# Mutating a minibinder against an Rrf2 family regulator

The target is an Rrf2 family transcriptional regulator from the PVC group of bacteria.

Target sequence: MPATLSGMLSMPKQLEYALMVLGDMHGGTPGELFPARALCEKLDIPFDVVSKALQRMKRAEIVRSVQGKYGGYQVIRDLSHLQLSELADVVVGPNAVATCLLPGHKCRHSDSCTIRRAVRRLDQRFHALLADTSVLDLIG

Starting binder: EKLTINELILIIFAAKPSYVKNLKALVEEAKEIAKEEGVDVEKFIYHAINAAEYFKKFGKSYNTKKLLKNSPRAREYYEKRYPEVAKQ

Predicted starting complex, target first:
Amino acid sequence: MPATLSGMLSMPKQLEYALMVLGDMHGGTPGELFPARALCEKLDIPFDVVSKALQRMKRAEIVRSVQGKYGGYQVIRDLSHLQLSELADVVVGPNAVATCLLPGHKCRHSDSCTIRRAVRRLDQRFHALLADTSVLDLIG
Amino acid sequence: EKLTINELILIIFAAKPSYVKNLKALVEEAKEIAKEEGVDVEKFIYHAINAAEYFKKFGKSYNTKKLLKNSPRAREYYEKRYPEVAKQ
């Protein structure tokens, strides 16, 4: 049995939680404010990771925050026009199907690697899929 | 089953769309509804003002009357609270 099958096929937690909170906010009333702790309690997800994802999405103008006692977050982007590739870049940062494709990383086997072209091609197809999938496709 | 604060605010905008841009009128309406529904007046006004700003900036294509089609509770409240508007 693959000891890490779920790890090989699992979405990064930052992206998963971002999709979950965007889905919950999207399902609410237009103009509704969602405090981060209330989202985390409702969805049973960790506040620390979600708070960071929300701040990254705020900087990218996917959501905005409103200050004050009754404040919270609200979606300001049209999620049908937010591609999963953009969301992944925002909440995860640089991403690739293999570590050696990430910026600033060296492959220990660079001179003898026989699968580099194939891994690069797989990575291109992965990112094309992300670019062709909207956030609304996943949460709608 | 009670309507949420945000549902009540959408009903205001459905009945009186100009209130998105008329905060004085919105605040007076919100005060009355909050007292009638037993909702914290300060909280209701806060959310009403923030919803108005949201609709001005980001939500101008949203059809506020969609709630009335999809929720019998919302439709019943709307007709009771705004009978002259509901007849039209």
């Amino acid at each position: 049995m693959p000891a890490t099958l779920s790890g090989m096929l699992s979405m990064p937690k930052q992206l998963e939680y971002a999709l979950m909170v965007l889905g919950d906010m999207h399902g609410g009333t237009p103009g509704e404010l969602f405090p981060a702790r209330a989202l985390c309690e409702k969805l049973d997800i960790p506040f620390d990771v979600v708070s960071k994802a929300l701040q990254r999405m705020k900087r990218a103008e996917i959501v905005r925050s409103v200050q004050g006692k009754y404040g919270g977050y609200q979606v300001i982007r049209d999620l049908s026009h937010l591609q999963l590739s953009e969301l992944a870049d925002v909440v995860v940062g640089p991403n690739a199907v293999a570590t050696c494709l990430l910026p600033g990383h060296k492959c220990r086997h660079s001179d003898s690697c026989t699968i580099r072209r194939a891994v690069r091609r797989l990575d291109q197809r992965f990112h094309a899929l992300l670019a062709d999938t909207s956030v609304l496709d996943l949460i709608g | 089953e009670k309507l949420t604060i945000n549902e009540l605010i959408l009903i205001i905008f459905a009945a009186k769309p100009s209130y998105v841009k008329n905060l004085k009128a919105l605040v007076e309406e919100a005060k009355e509804i909050a007292k009638e529904e037993g909702v914290d007046v300060e909280k209701f006004i806060y959310h009403a003002i923030n919803a108005a700003e949201y609709f001005k900036k980001f939500g101008k294509s949203y059809n506020t009357k969609k709630l009335l089609k999809n929720s019998p509770r919302a439709r019943e409240y709307y007709e009771k609270r705004y009978p002259e508007v509901a007849k039209q």

Every structure and binding effect here is inferred by computation, not observed in an experiment.

## Helix 4 and the target's Tyr70 loop

Does the K43E/Y46W mutant show enhanced affinity over the starting template?

Prediction: No, comparable, so the template stays. Binder position 43 touches target Tyr70 with either charge. Trp46 trades tyrosine's hydrogen bond to the target's Gln67 backbone, and its Gly71 contact, for packing against Leu33 and Val66. Binder Glu42 and Asn50 lose contacts, so gains and losses may cancel.

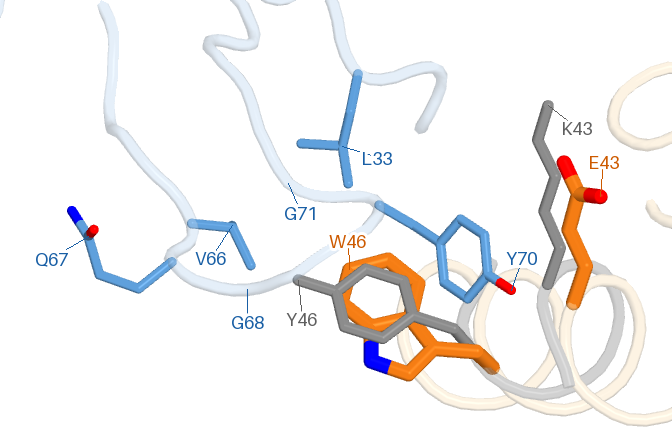
K43E/Y46W near target Leu33, Val66, Gln67 and Tyr70, with old side chains gray, new ones orange and target residues blue. Each close-up shows one of several predicted models, with close polar atoms joined by dashes; only those that persist from model to model count as bonds in the text.

Is Y46F/Y78F a stronger binder than the template?

Prediction: Yes, stronger, and it becomes the new template. Without a hydroxyl, Phe46 gives up the bond to target Gln67, but it keeps Tyr70 and Gly71 and adds Val66. A nonpolar ring plausibly suits this patch. Binder position 78 makes no lasting target contact either way, though neither mutation is tested alone.

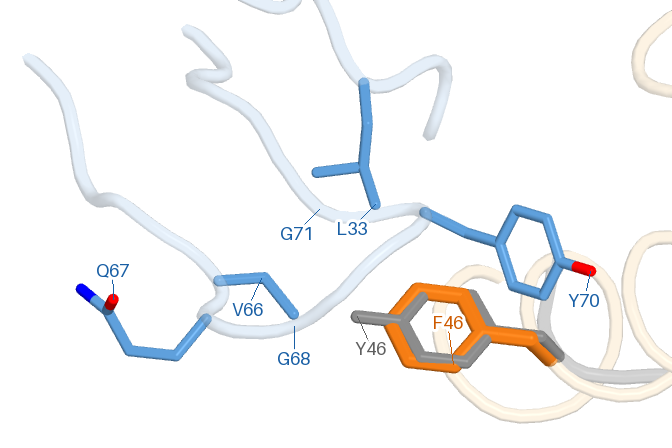
Y46F beside target Val66, Gln67, Tyr70 and Gly71.

Does F46Y/E53F reduce the binder's affinity?

Prediction: Yes, it reduces it sharply. Tyr46 regains the hydrogen bond to target Gln67 but loses Val66. Phe53 merely rests against target Arg64, where glutamate forms a salt bridge, and binder Asn50 loses its bond to the target's Gly31 backbone. Either mutation could contribute.

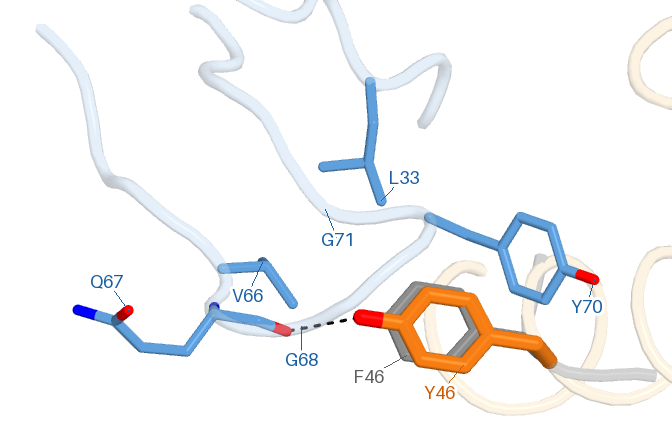
F46Y beside target Val66, Gln67, Tyr70 and Gly71.

If N50H/Y54E were built, would it beat the template?

Prediction: Probably not; it would fall far short, with no reliable binding arrangement. In the template, Asn50 hydrogen-bonds to the target's Gly31 backbone and Arg64, while Tyr54 lies against Gly31 and Gln74 and bonds to the Val75 backbone. A bulkier histidine and a shorter, charged glutamate probably cannot reproduce that network.

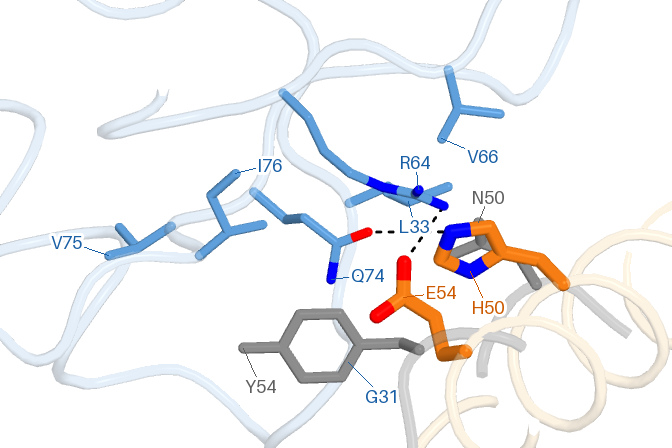
N50H/Y54E near target Gly31, Arg64, Gln74 and Val75.

Is K43D/F46K an upgrade for binding?

Prediction: No, it's a steep downgrade, and the complex cannot be modelled with confidence. The template's Lys43 and Phe46 both lean on target Tyr70. Aspartate offers less chain to pack with, and lysine would bring a charge to the nonpolar patch around target Val66.

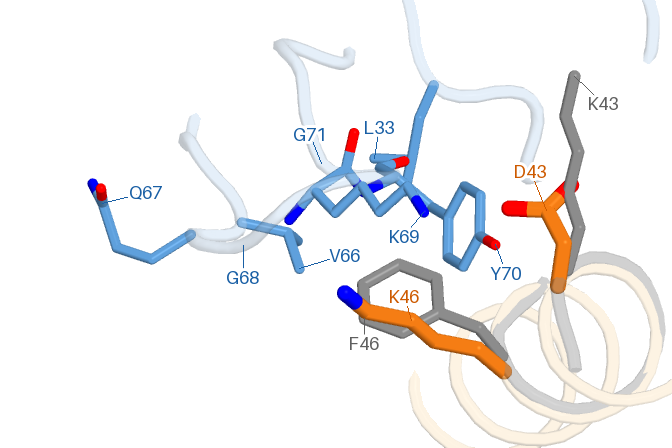
K43D/F46K laid onto the template's pose, near target Val66, Tyr70 and Gly71.

## Position 58 and the target's Arg64 and Ile76

Does E42K/F58R show enhanced affinity over the template?

Prediction: No, greatly diminished. Phe58 covers target Arg64 and Ile76, whereas Arg58 holds neither, perhaps repelled by the target's arginine. Lys42 only grazes target Tyr70, which glutamate packs against, and binder Tyr62 lets go of target Pro30.

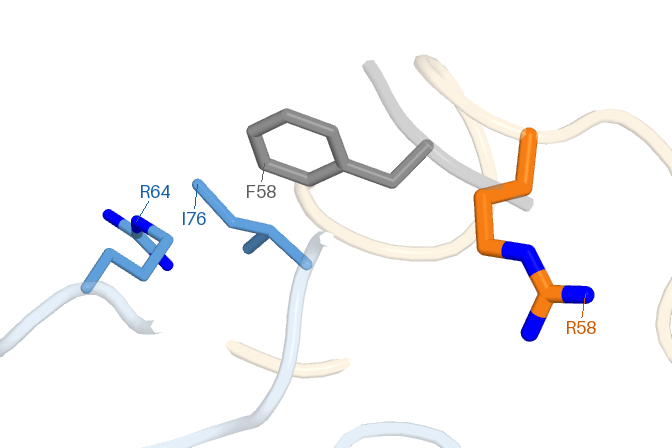
F58R near target Arg64 and Ile76.

Is K43M/F58E a stronger binder than the template?

Prediction: No, much weaker. Met43 keeps lysine's contact with target Tyr70. Glu58 might seem a natural partner for target Arg64, but it forms no salt bridge and only brushes Ile76. Binder Tyr54 also loses its bond to target Val75. With both charges faring poorly, position 58 seems to need nonpolar surface.

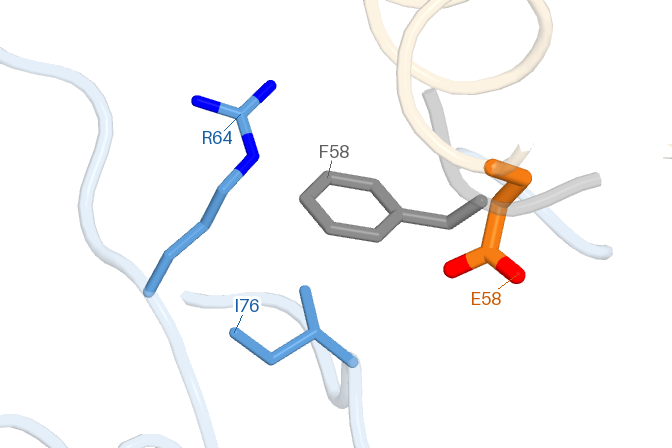
F58E near target Arg64 and Ile76.

## Helix 1, helix 4 and the binder's loops

Does L10W/K43V reduce the binder's affinity?

Prediction: Yes, it reduces it substantially. Val43 still meets target Tyr70, and Trp10 in helix 1 adds target Pro30 to leucine's Thr29 contact. But the binder shifts, separating its Phe46, Asn50 and Phe55 from target Val66, Arg64 and Pro30, respectively. The large indole may be pushing it out of place.

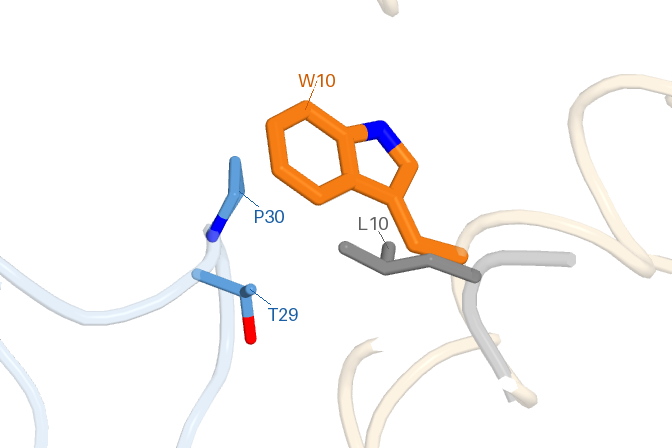
L10W beside target Thr29 and Pro30.

Would F46I/E53V, if built, outbind the template?

Prediction: Probably not; it would trail far behind, with no dependable pose. Isoleucine lacks the flat ring that Phe46 lays against target Val66, Tyr70 and Gly71, and valine cannot replace Glu53's salt bridge to target Arg64. Both are also beta-branched, which may strain helix 4.

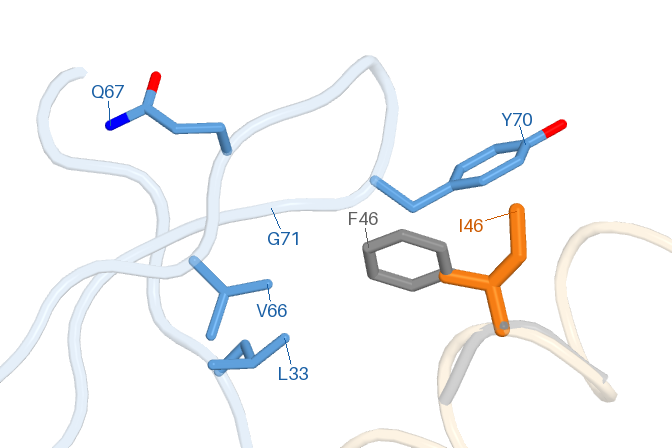
F46I laid onto the template's pose, near target Val66, Tyr70 and Gly71.

Is K16R/K60P an upgrade over the template?

Prediction: No, it's a major downgrade. Neither loop position holds the target before or after, so direct contacts don't explain it. Proline may reshape the loop after helix 4: binder Asn63 gains target Pro30, while binder Phe58 loses target Arg64 and binder His47 loses target Leu33.

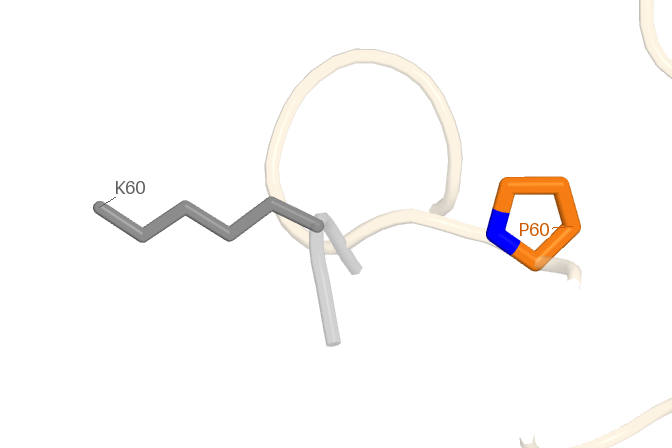
K60P with the old binder laid onto the new pose and no target residue close enough to draw.

Does N6L/Y54R show enhanced affinity over the template?

Prediction: No, severely diminished, and no trustworthy complex emerges. Leucine replaces the polar Asn6 beside target Glu32. Arginine removes Tyr54's ring from target Gly31 and Gln74, along with the hydroxyl that can reach the Val75 backbone. This echoes the Y54E mutant, although both carry a second mutation.

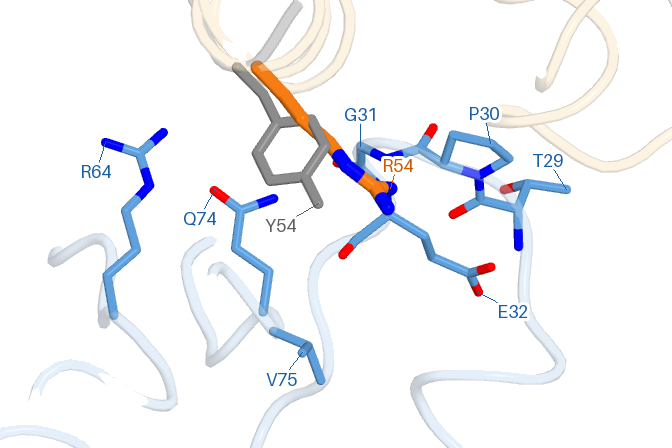
Y54R laid onto the template's pose, near target Gly31, Gln74 and Val75.

## The middle of helix 4

Is F46I/H47W a stronger binder than the template?

Prediction: No, far weaker. Trp47 extends histidine's contact with target Leu33 to Gly31 and Glu32 and bonds to the Tyr70 backbone, and the binder's helix 1 gains contacts too. However, Ile46 retains only target Tyr70, and binder Tyr54 loses target Gly31, Gln74 and Val75. The new contacts apparently cannot make up for those of the two rings.

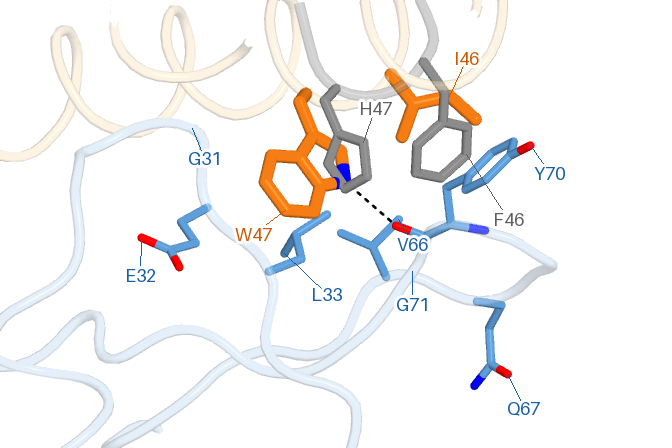
F46I/H47W near target Gly31, Glu32, Leu33, Val66 and Tyr70.

Does N50R/F58L reduce the binder's affinity?

Prediction: Yes, it reduces it. Arg50 lies against target Leu33 and Val66 but makes neither of asparagine's hydrogen bonds, to Gly31 and Arg64. Leu58 keeps target Ile76 while losing Arg64. That remaining nonpolar contact may be why the drop is milder than with charged residues at 58.

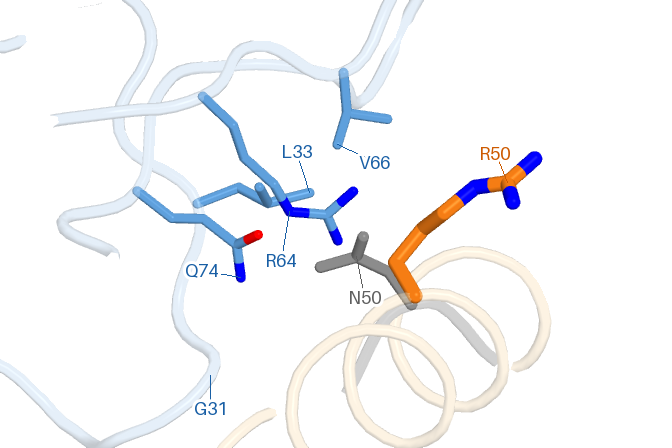
N50R near target Gly31, Leu33, Arg64 and Val66.

Assuming N50F/E53Q were built, would it beat the template?

Prediction: Probably not; it would fall a long way short, without a credible docking position. Phenylalanine cannot make Asn50's side-chain hydrogen bonds, and glutamine lacks the charge for Glu53's salt bridge. Together they remove both polar links to target Arg64, which may explain the loss.

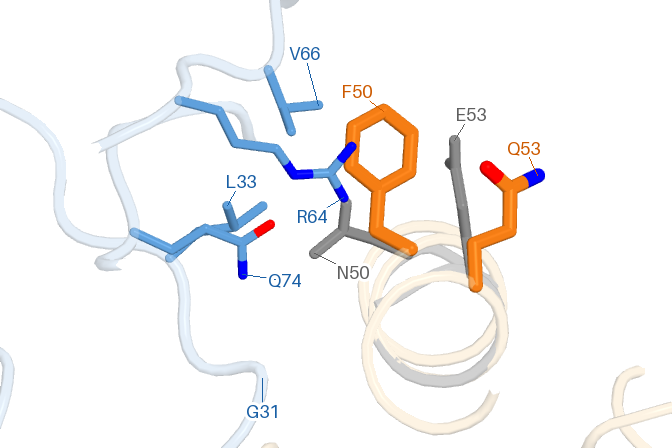
N50F/E53Q laid onto the template's pose, near target Gly31, Leu33 and Arg64.

## The edges of the interface

Is V41E/F55A an upgrade for binding?

Prediction: Yes, it's an upgrade, and it takes over as the template. Position 41 stays clear of the target, and Ala55 gives up phenylalanine's contact with target Pro30. Meanwhile binder Phe46 gains target Leu33, and binder Asn50 swaps its bond to target Arg64 for one to Gln74. Less bulk may let helix 4 settle better, but Glu41 could also contribute.

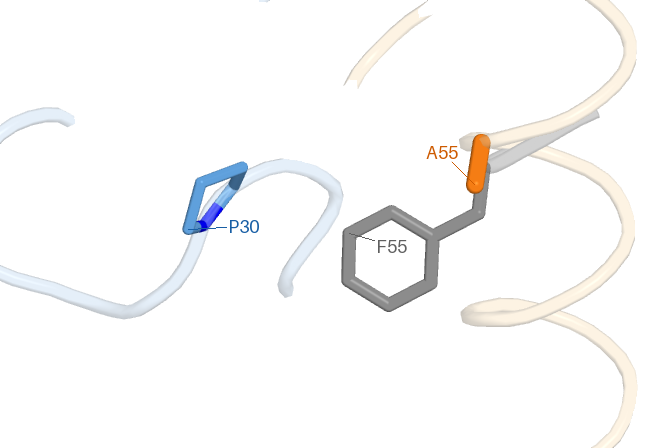
F55A beside target Pro30.

Does A55K/N63A show enhanced affinity over the new template?

Prediction: No, strongly diminished, with the binder's placement left uncertain. Neither Ala55 nor the loop residue Asn63 steadily touches the target in the template, so contacts offer no explanation. A long, charged lysine may fit poorly, or the loop may depend on its asparagine.

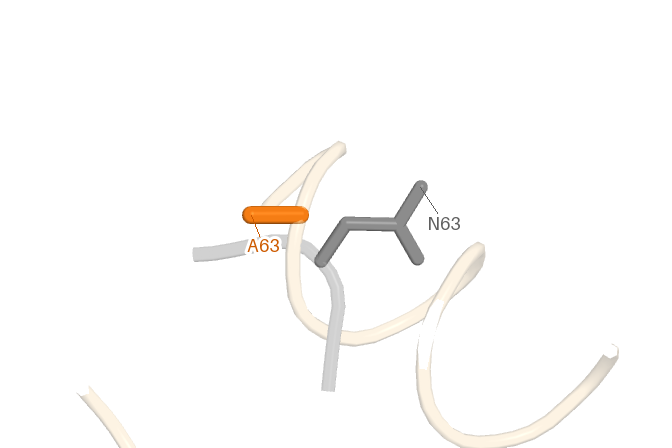
N63A laid onto the template's pose, with no target residue close enough to draw.

## What the target wants

The best design carries V41E/Y46F/F55A/Y78F. It is predicted to bind far better than the starting binder, through a confidently modelled interface.

Final binder: EKLTINELILIIFAAKPSYVKNLKALVEEAKEIAKEEGVDEEKFIFHAINAAEYAKKFGKSYNTKKLLKNSPRAREYFEKRYPEVAKQ

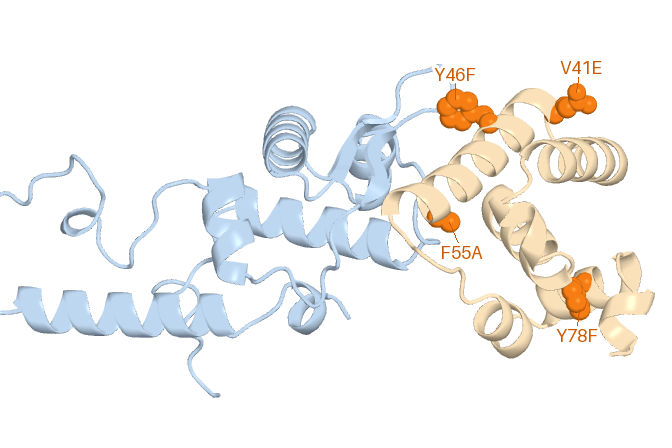
The final complex, with the target pale blue, the binder pale orange and side chains that differ from the start as orange spheres.

The predictions favor an interface carried by helix 4, though paired mutations make each position's preference an inference. They favor phenylalanine at 46 against target Leu33, Val66, Tyr70 and Gly71, and a small, polar Asn50 bonding to target Gly31 and Gln74. Tyr54 supplies a ring and a bond to the target's Val75 backbone, while Phe58 covers target Arg64 and Ile76.

Around that core, binder Glu42 and Lys43 flank target Tyr70, His47 meets target Leu33, and Asn6, Leu10 and Tyr62 hold the target loop from Thr29 to Glu32. Alanine suffices at 55. Glu53 looks worth keeping, since every mutant replacing it does much worse, although its salt bridge is not among the final contacts.

The predictions disfavor charge at 46, 54 or 58, isoleucine at 46, larger side chains at 50 and proline at 60. They also argue against tryptophan at 10 or 47, where extra contacts come with losses along helix 4.